# Substitutions in a nanobody against a Bacteroidales NYN domain-containing protein

Target, an NYN domain-containing protein from Bacteroidales (possibly one domain of it): MNTENKSIGLFIDGGYFAKINESLEEQLSLNIEISPFFKFIREEIAREHDIPLNACYITESHYFRGRYRVNDANNKHLLFSERKFEDSLIENDVIFHYKHLREIQKQGSLTVIEKGIDVWFALEAYELSLFRKFDYVVLITGDADHEMLIKKLKALKIHVILLTWDLSSESSTAKLLREEACTHLELGEYMKEDKELLKKICRSK

Starting nanobody: DVQLQASGGGSVQAGGSLRLSCVASQNVFSTNVAGWYRQVPGSQRERVALIWNDIELFAGSVEGRFTISRDNAKNSIYLQMNNLKPEDSAVYYCRAYAGRVYWGQGTQVTVSS

In silico complex, binder last:
């Protein structure tokens, strides 16, 4: 057999992904539909790398996020939103990695801190990639702190795809992060050339 | 600060047509998400149609009946509403997103059976 199956490991920075969804909802009244979104990712990698689609699979998907505490008065609405979104992820076999969020009062205002998730994301993504030996890793993040993760994954001979979605004229992915990735799939630019992207991977809210 | 003025509402019998216009105080429609929402009393505003670059998005209930267009020279967007139904009766608001949401004042559309 000259064609071998190619495996994709998908790693989602939940804080970043939540911001994308919030921006889509606020600007366009749309939300990402997980199954079509994963299908798009698989198809795009297969197309860009000349892989038969029936030989190109997302074999694992991982989602990393802080989780709001139940019964906090400010968090009931947010918990409901997270649960509905989580149901969509579960239906698509996404493996969840949770850490409880801490609330800290600073200068008379309440601040929710999502601390340590970026380190956890990097450690799990590297460890799983080492043992699973993915051919491709898709990182959905914009955080510059993940430049070293990309370097380490490349050292494992993995083709690292950075997936971002800039929906604001002021938002941009950190230069070092996008320069270190093997491929940068920026959906804000992609949608300018594929007018059907939103209809393909999003649904009306 | 952006100001939006909507106009063109009115009363029409079912099956009729109306055209809504929205004029902006500055050039916001050429590069930003813009379009139309509607609201029935007691409900939240719902998306009717949006335009962004060459992408057009419609609510399922109006797709095929409504069209949206933009005239950048006049800082305007338009909603052409054809084959109107009583359930299209609502206050229609134009909207632009340019760093934040901007709303126009509503214009009433009433479709009688």

The site centred on the target's Glu26 to Leu30, where a helix gives way to a strand. The binder's Val33, Tyr37, Arg47, Leu50, Leu57, Arg95 and Tyr97 lined this segment. Nearby, CDR2 met the target's Leu167, Met191, Lys195 and Leu198, and the framework reached its Ser204. Residues are numbered sequentially along each chain, not by an antibody scheme.

All structures and binding outcomes here were computed, and none was measured. Each variant was built from and compared with the baseline, meaning the best design up to that point.

1. Val33Arg/Ile55Met/Tyr97Lys gave a far worse predicted binder. In the baseline, Val33 of CDR1 and Tyr97 of CDR3 lay along the target's Glu26 to Leu28, while Ile55 of CDR2 rested on its Met191 and Lys195. The variant could not be placed reliably on the target. Long, charged side chains may have been poor replacements for packing residues, but no substitution could be blamed alone.

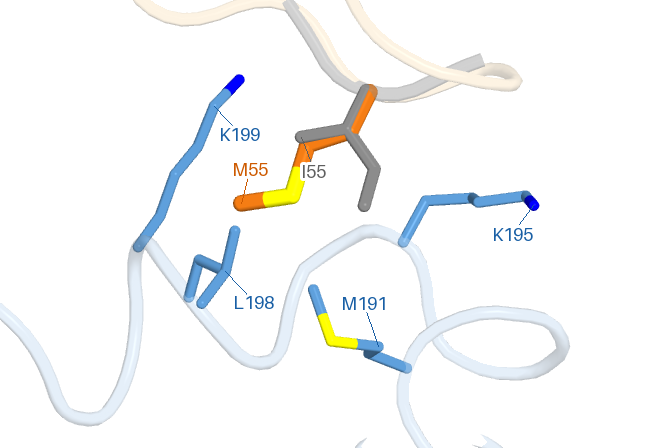
Ile55Met is overlaid on the earlier design's pose, with the old side chain gray, the new one orange and target Met191, Lys195, Leu198 and Lys199 blue. Here and below, any dashes link polar atoms that lie close in one sampled model; the text counts only contacts that most of the models share.

2. With Val33Pro, the binder was predicted to hold the target more firmly. Proline sat against the target's Gln27 and Leu28 just as valine had, so the contacts did not explain the gain. Its ring restricts the backbone and may have steadied CDR1 while preserving a compact nonpolar surface. Pro33 was carried forward.

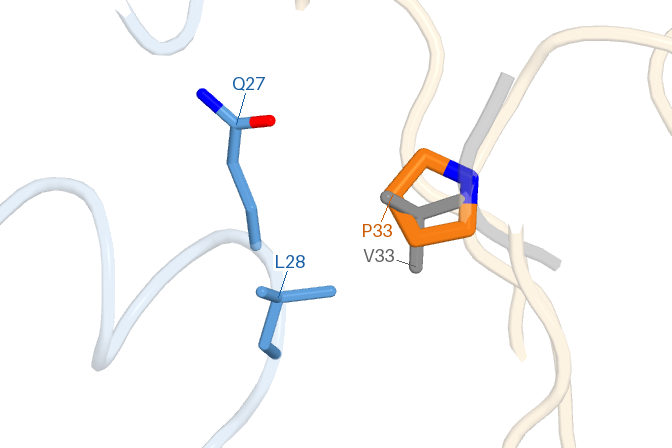
Val33Pro is shown beside target Gln27 and Leu28.

3. The Asn53Leu/Ala98Val/Val101Pro variant was modelled as a stronger binder than the baseline. In CDR2, Asn53 had made no lasting contact, whereas Leu53 leaned on the target's Lys192, plausibly using the hydrocarbon stem of the lysine. In CDR3, position 98 stayed clear of the target, and Pro101 gave up valine's faint contact with target Glu26. Elsewhere, binder Glu63 gained a salt bridge to target Lys199, and binder Tyr97 a hydrogen bond to Glu26. The credit could not be divided, and all three substitutions entered the baseline.

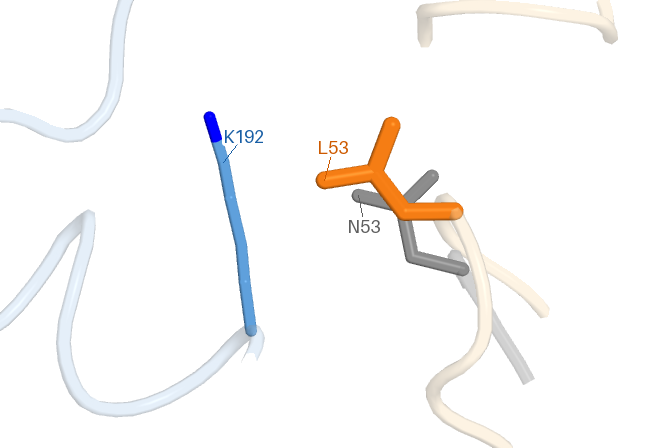
Asn53Leu is shown beside target Lys192.

4. Following Arg95Asp/Tyr97Lys, the complex showed severely impaired predicted binding. These CDR3 residues had both held the target's Glu26 and Gln27: Arg95 through hydrogen bonds to their backbone, Tyr97 through packing and its bond to Glu26. No dependable binding geometry remained. Aspartate cannot donate hydrogen bonds as arginine does and might be repelled by Glu26, while lysine lacks tyrosine's flat ring.

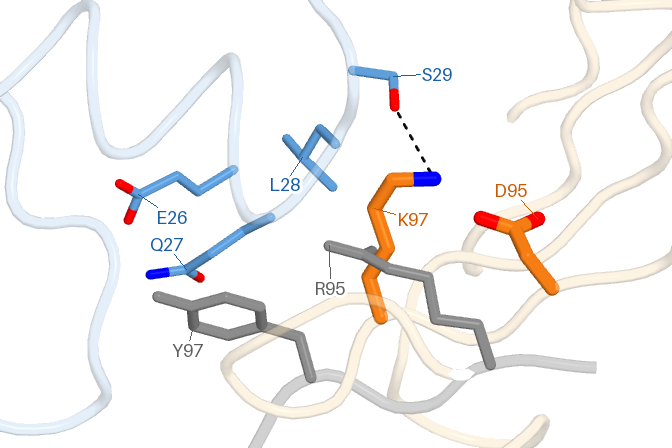
Arg95Asp and Tyr97Lys are shown with target Glu26, Gln27, Leu28 and Ser29.

5. Ile55Ser/Leu57Phe/Tyr97Arg made a much worse binder in the prediction. Ile55 had covered the target's Met191, Leu57 its Leu30 and Leu198, and Tyr97 its Glu26 and Gln27. The variant's position was too uncertain for new contacts to be read. Lost nonpolar surface at 55, extra bulk at 57 and the missing ring at 97 were all possible causes.

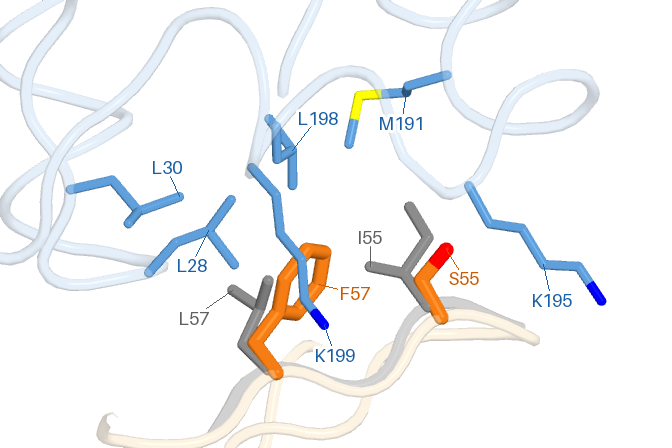
Ile55Ser and Leu57Phe are overlaid on the earlier pose, near target Leu30, Met191 and Leu198.

6. With Leu50Ile/Ile55Tyr, the binder was expected to hold the target less firmly. Ile50 in CDR2 preserved leucine's contact with target Leu28. Where Ile55 had simply rested on target Met191, Tyr55 also reached Lys195 and Leu198 and hydrogen-bonded to the backbone of Met191 and Asp194. Binder Asp54 added a salt bridge to Lys195. These richer contacts did not account for the decline, although new polar bonds do not always repay the cost of displacing water.

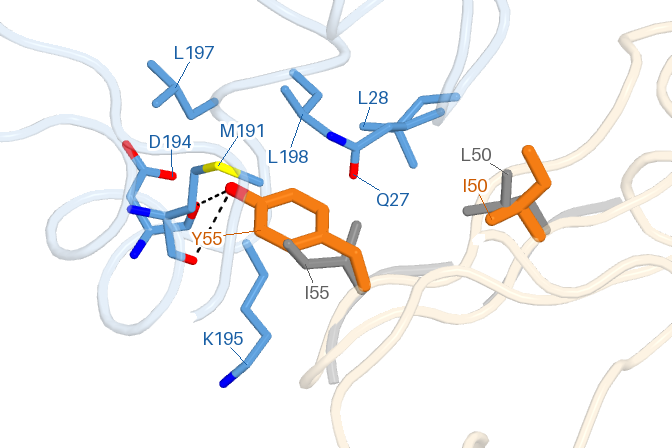
Leu50Ile and Ile55Tyr are shown with target Leu28, Met191, Asp194, Lys195 and Leu198.

7. The Ala34Val/Trp52Tyr variant was computed to bind more strongly than the baseline. Position 34 in CDR1 had no persistent target contact before or after. In CDR2, Trp52 had lain against the target's Leu28, Leu167 and Met191. Tyr52 still covered Leu28 and Met191 and hydrogen-bonded to the backbone of Leu167, suggesting that a ring with a polar tip suited this patch.

Binder Leu53 also gained packing on Met191 and a backbone hydrogen bond to target Lys195, which Ile55 now touched again, while the binder's Glu63 lost its salt bridge. Both substitutions were carried forward, their separate effects unknown.

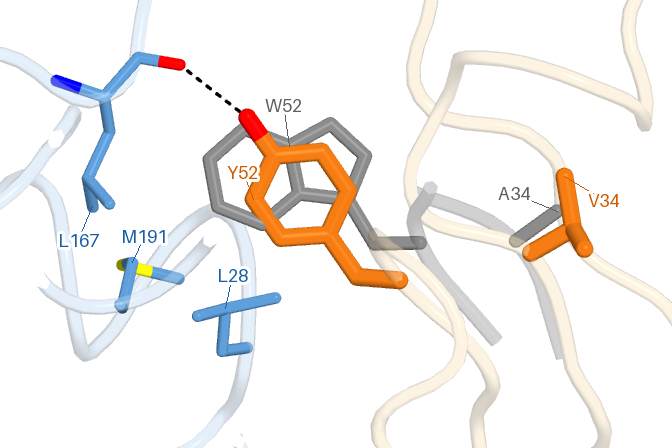
Ala34Val and Trp52Tyr are shown with target Leu28, Leu167 and Met191.

8. Following Ile55Glu/Leu57Trp/Arg95Asn, modelled binding was greatly impaired. Ile55 had packed against the target's Met191, Lys195 and Leu198, and Leu57 against its Leu30 and Lys199, while Arg95 had bonded to the backbone of its Glu26 and Gln27. No trustworthy complex emerged. A charge and a bulky ring may have disrupted the CDR2 packing, and asparagine may have been too short to replace arginine.

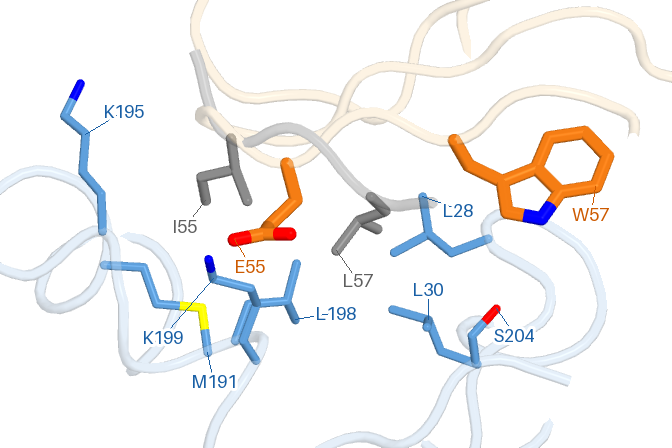
Ile55Glu and Leu57Trp are shown with target Leu30, Met191, Lys195, Leu198 and Lys199.

9. Leu53Ile/Leu57Gln yielded a far poorer predicted binder. Leu53 had engaged the target's Met191, Lys192 and Lys195, and Leu57 its Leu30 and Lys199, but the variant's placement was uncertain. The change at 53 only moved a branch, whereas that at 57 put a polar amide where leucine had met leucine. Chemistry therefore made Gln57 the likelier cause, though it was not tested alone.

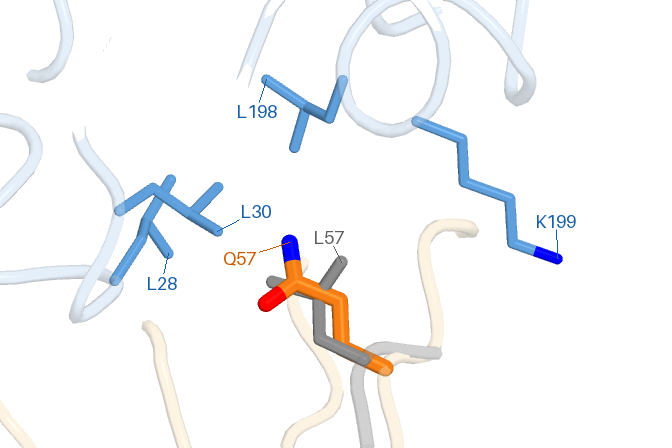
Leu57Gln is shown with target Leu28, Leu30, Leu198 and Lys199.

10. With Leu50Asn/Leu53Ile, the binder's predicted hold on the target loosened. Asn50 traded packing against target Leu28 for a hydrogen bond to its backbone, and binder Leu57 now touched Leu28. Ile53 reproduced leucine's contacts with target Met191, Lys192 and Lys195, so the lost nonpolar contact at 50 seemed the more probable cause. That Ile53 could sit in a well-defined complex also added to the suspicion of Gln57 in variant 9.

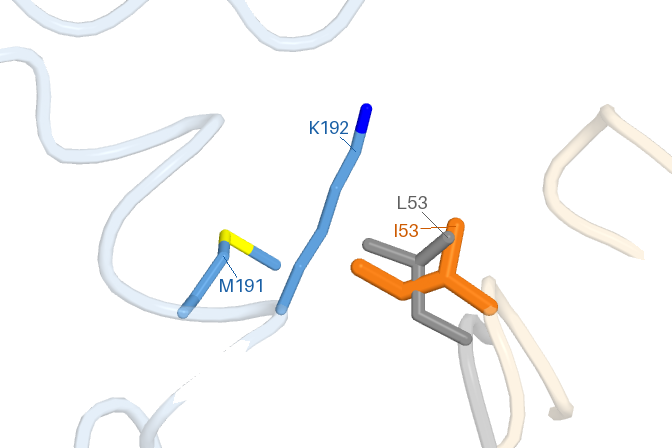
Leu53Ile is shown beside target Met191 and Lys192.

11. The Leu50Ala variant was predicted to be a weaker binder than the baseline. Alanine no longer reached target Leu28, and binder Tyr37 lost its hydrogen bond to target Ser29. Binder Tyr52 let go of the target's Met191 and Leu167 backbone, instead packing against Leu167 and bonding to Trp165, while binder Leu53 picked up target Gly188. This single substitution suggested that Leu50 both covered Leu28 and kept its neighbours seated.

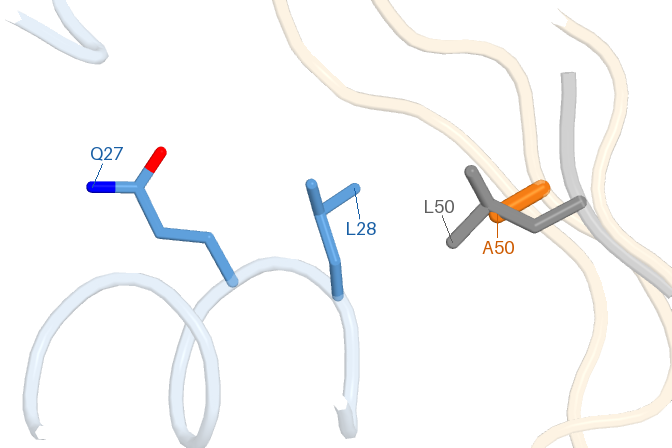
Leu50Ala is shown beside target Gln27 and Leu28.

12. Following Phe58Leu/Tyr97His, the complex showed reduced computed binding. Phe58 in CDR2 had only grazed target Ser204, and Leu58 made no sustained contact. His97 still lay against the target's Glu26 and Gln27 but lacked tyrosine's hydrogen bond to Glu26. The shorter ring may have been unable to span that distance, although an effect at 58 could not be excluded.

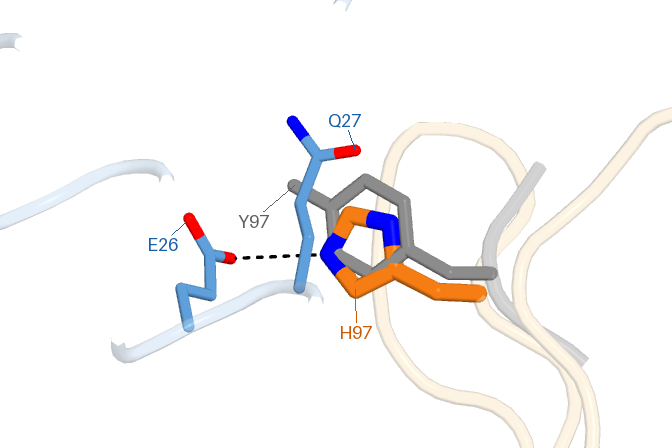
Tyr97His is shown beside target Glu26 and Gln27.

13. Glu56Tyr brought essentially no change in predicted binding. Glu56 in CDR2 had hydrogen-bonded through its own backbone to target Lys199, which Tyr56 merely brushed. Neither that bond nor the negative charge appeared to matter much, and the baseline kept glutamate.

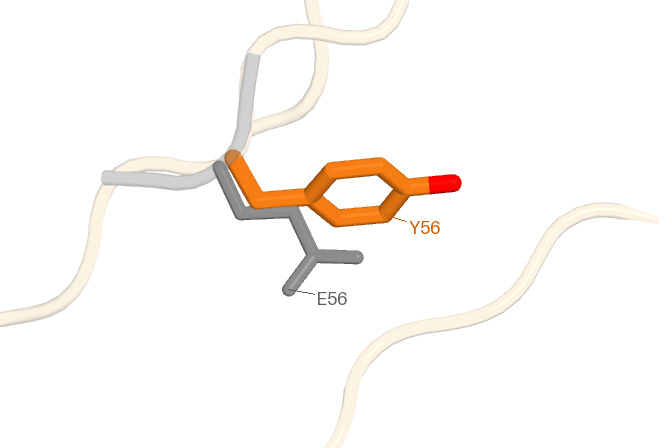
Glu56Tyr is shown with no target residue near enough to be drawn.

14. With Leu53Ile/Leu57Gln/Tyr97Phe, the binder was modelled as holding the target far less firmly. This repeated variant 9 and also removed the Tyr97 hydroxyl, the group suited to bonding with target Glu26. Again no reliable arrangement was found. Because the CDR2 pair had already been enough for a large loss, little could be learned about Phe97.

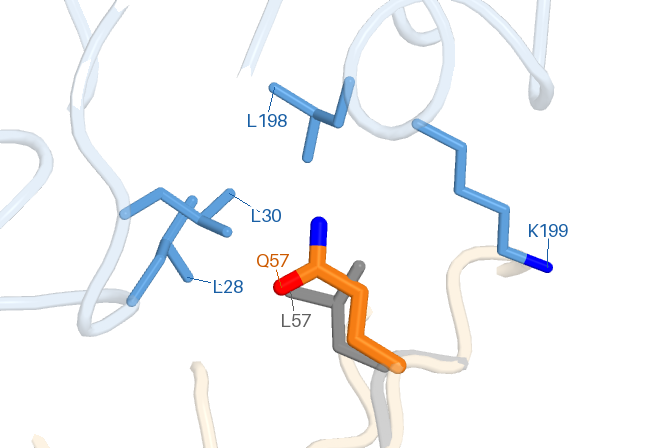
Leu57Gln is overlaid on the earlier pose, near target Leu28, Leu30, Leu198 and Lys199.

15. The Pro33Gly/Leu50Tyr variant was computed to be much weaker than the baseline. Pro33 and Leu50 had both pressed against target Leu28, with Pro33 also on Gln27, and their replacements left the binding mode unresolved. Glycine may have loosened CDR1 and removed packing surface, while tyrosine may have crowded the space beside Leu28.

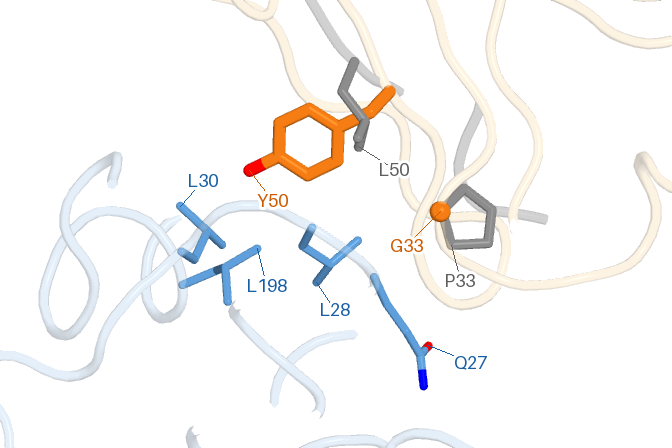
Pro33Gly and Leu50Tyr are shown with target Gln27, Leu28, Leu30 and Leu198.

16. Following Asp54Ser, predicted binding was about the same. Asp54 in CDR2 had made only glancing contact with target Lys195, and Ser54 just skimmed Lys192 and Lys195. Despite the nearby lysines, the negative charge seemed to contribute little. The substitution was not adopted.

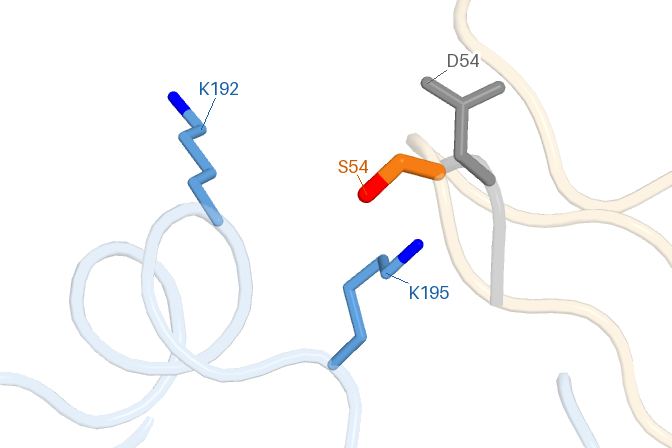
Asp54Ser is shown beside target Lys192 and Lys195.

17. Leu50His/Tyr52Leu produced a far worse modelled binder. Both original residues had covered target Leu28, and Tyr52 had also met Met191 and the backbone of Leu167. The new contacts could not be assigned with confidence. Histidine brought polarity to a nonpolar spot and leucine lacked tyrosine's ring and hydroxyl, so either could have contributed.

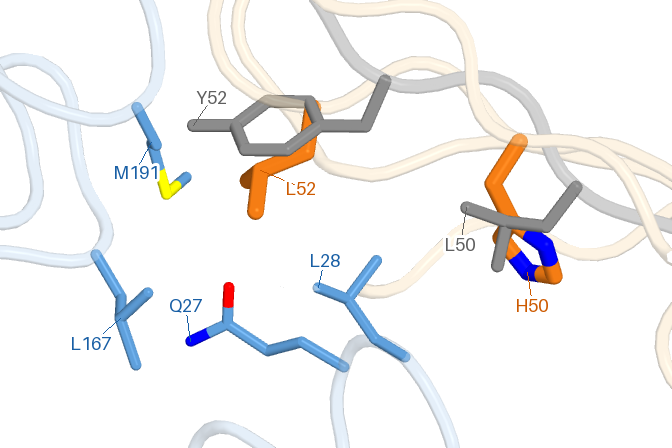
Leu50His and Tyr52Leu are shown with target Gln27, Leu28, Leu167 and Met191.

18. With Leu50Tyr/Phe58Tyr/Arg95Gly, the binder was expected to hold the target much less firmly. Leu50 had rested on target Leu28, Phe58 had scarcely reached Ser204, and Arg95 had bonded to the backbone of Glu26 and Gln27. The variant had no well-defined position. Crowding at 50 and removal of the arginine side chain seemed likelier causes than a hydroxyl at the peripheral position 58.

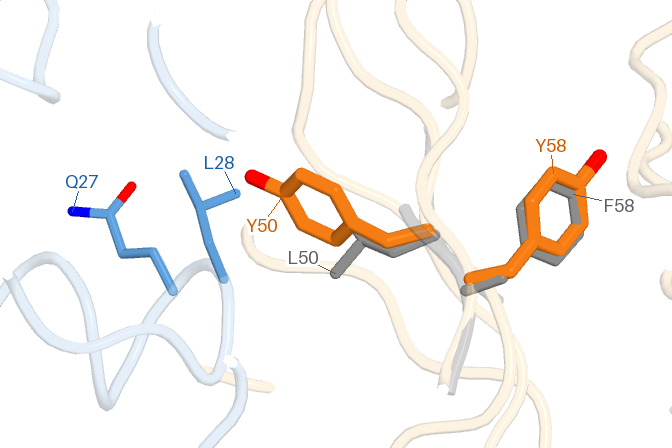
Leu50Tyr and Phe58Tyr are overlaid on the earlier pose, near target Gln27 and Leu28.

The best design overall was variant 7: DVQLQASGGGSVQAGGSLRLSCVASQNVFSTNPVGWYRQVPGSQRERVALIYLDIELFAGSVEGRFTISRDNAKNSIYLQMNNLKPEDSAVYYCRAYVGRPYWGQGTQVTVSS

It carried Val33Pro/Ala34Val/Trp52Tyr/Asn53Leu/Ala98Val/Val101Pro. It was predicted to bind far better than the starting nanobody, and its interface was modelled with confidence.

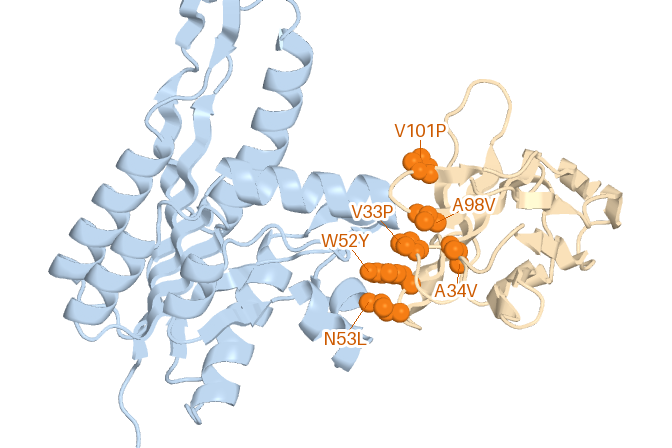
The final complex is shown with the target pale blue, the binder pale orange and the side chains that differ from the start as orange spheres.

Taken together, the predictions favored a binder that surrounded the target's Leu28 with well-fitted nonpolar surface: proline at 33, leucine at 50 and an aromatic ring at 52, where tyrosine could also bond to the target's Leu167 backbone. They favored aliphatic side chains at binder positions 53, 55 and 57, lying over the target's Leu30, Met191, Leu198 and neighbouring lysines. Hydrogen bonds completed the modelled interface. Binder Arg95 and Tyr97 held the target's Glu26 and Gln27, while the framework's Tyr37 and Arg47, never varied, held its Ser29, Leu28 backbone and Ser204. Val34, Val98 and Pro101 accompanied predicted gains without steady contacts of their own.

The predictions disfavored shrinking Leu50 to alanine. They also went against every other variant that replaced Leu50, Ile55, Leu57, Arg95 or Tyr97, although those substitutions always came in combination. Added polarity or bulk in the CDR2 packing surface, and loss of the CDR3 hydrogen bond donors, therefore looked like the changes to avoid. Binder positions 54 and 56 each accepted a different side chain with little predicted effect.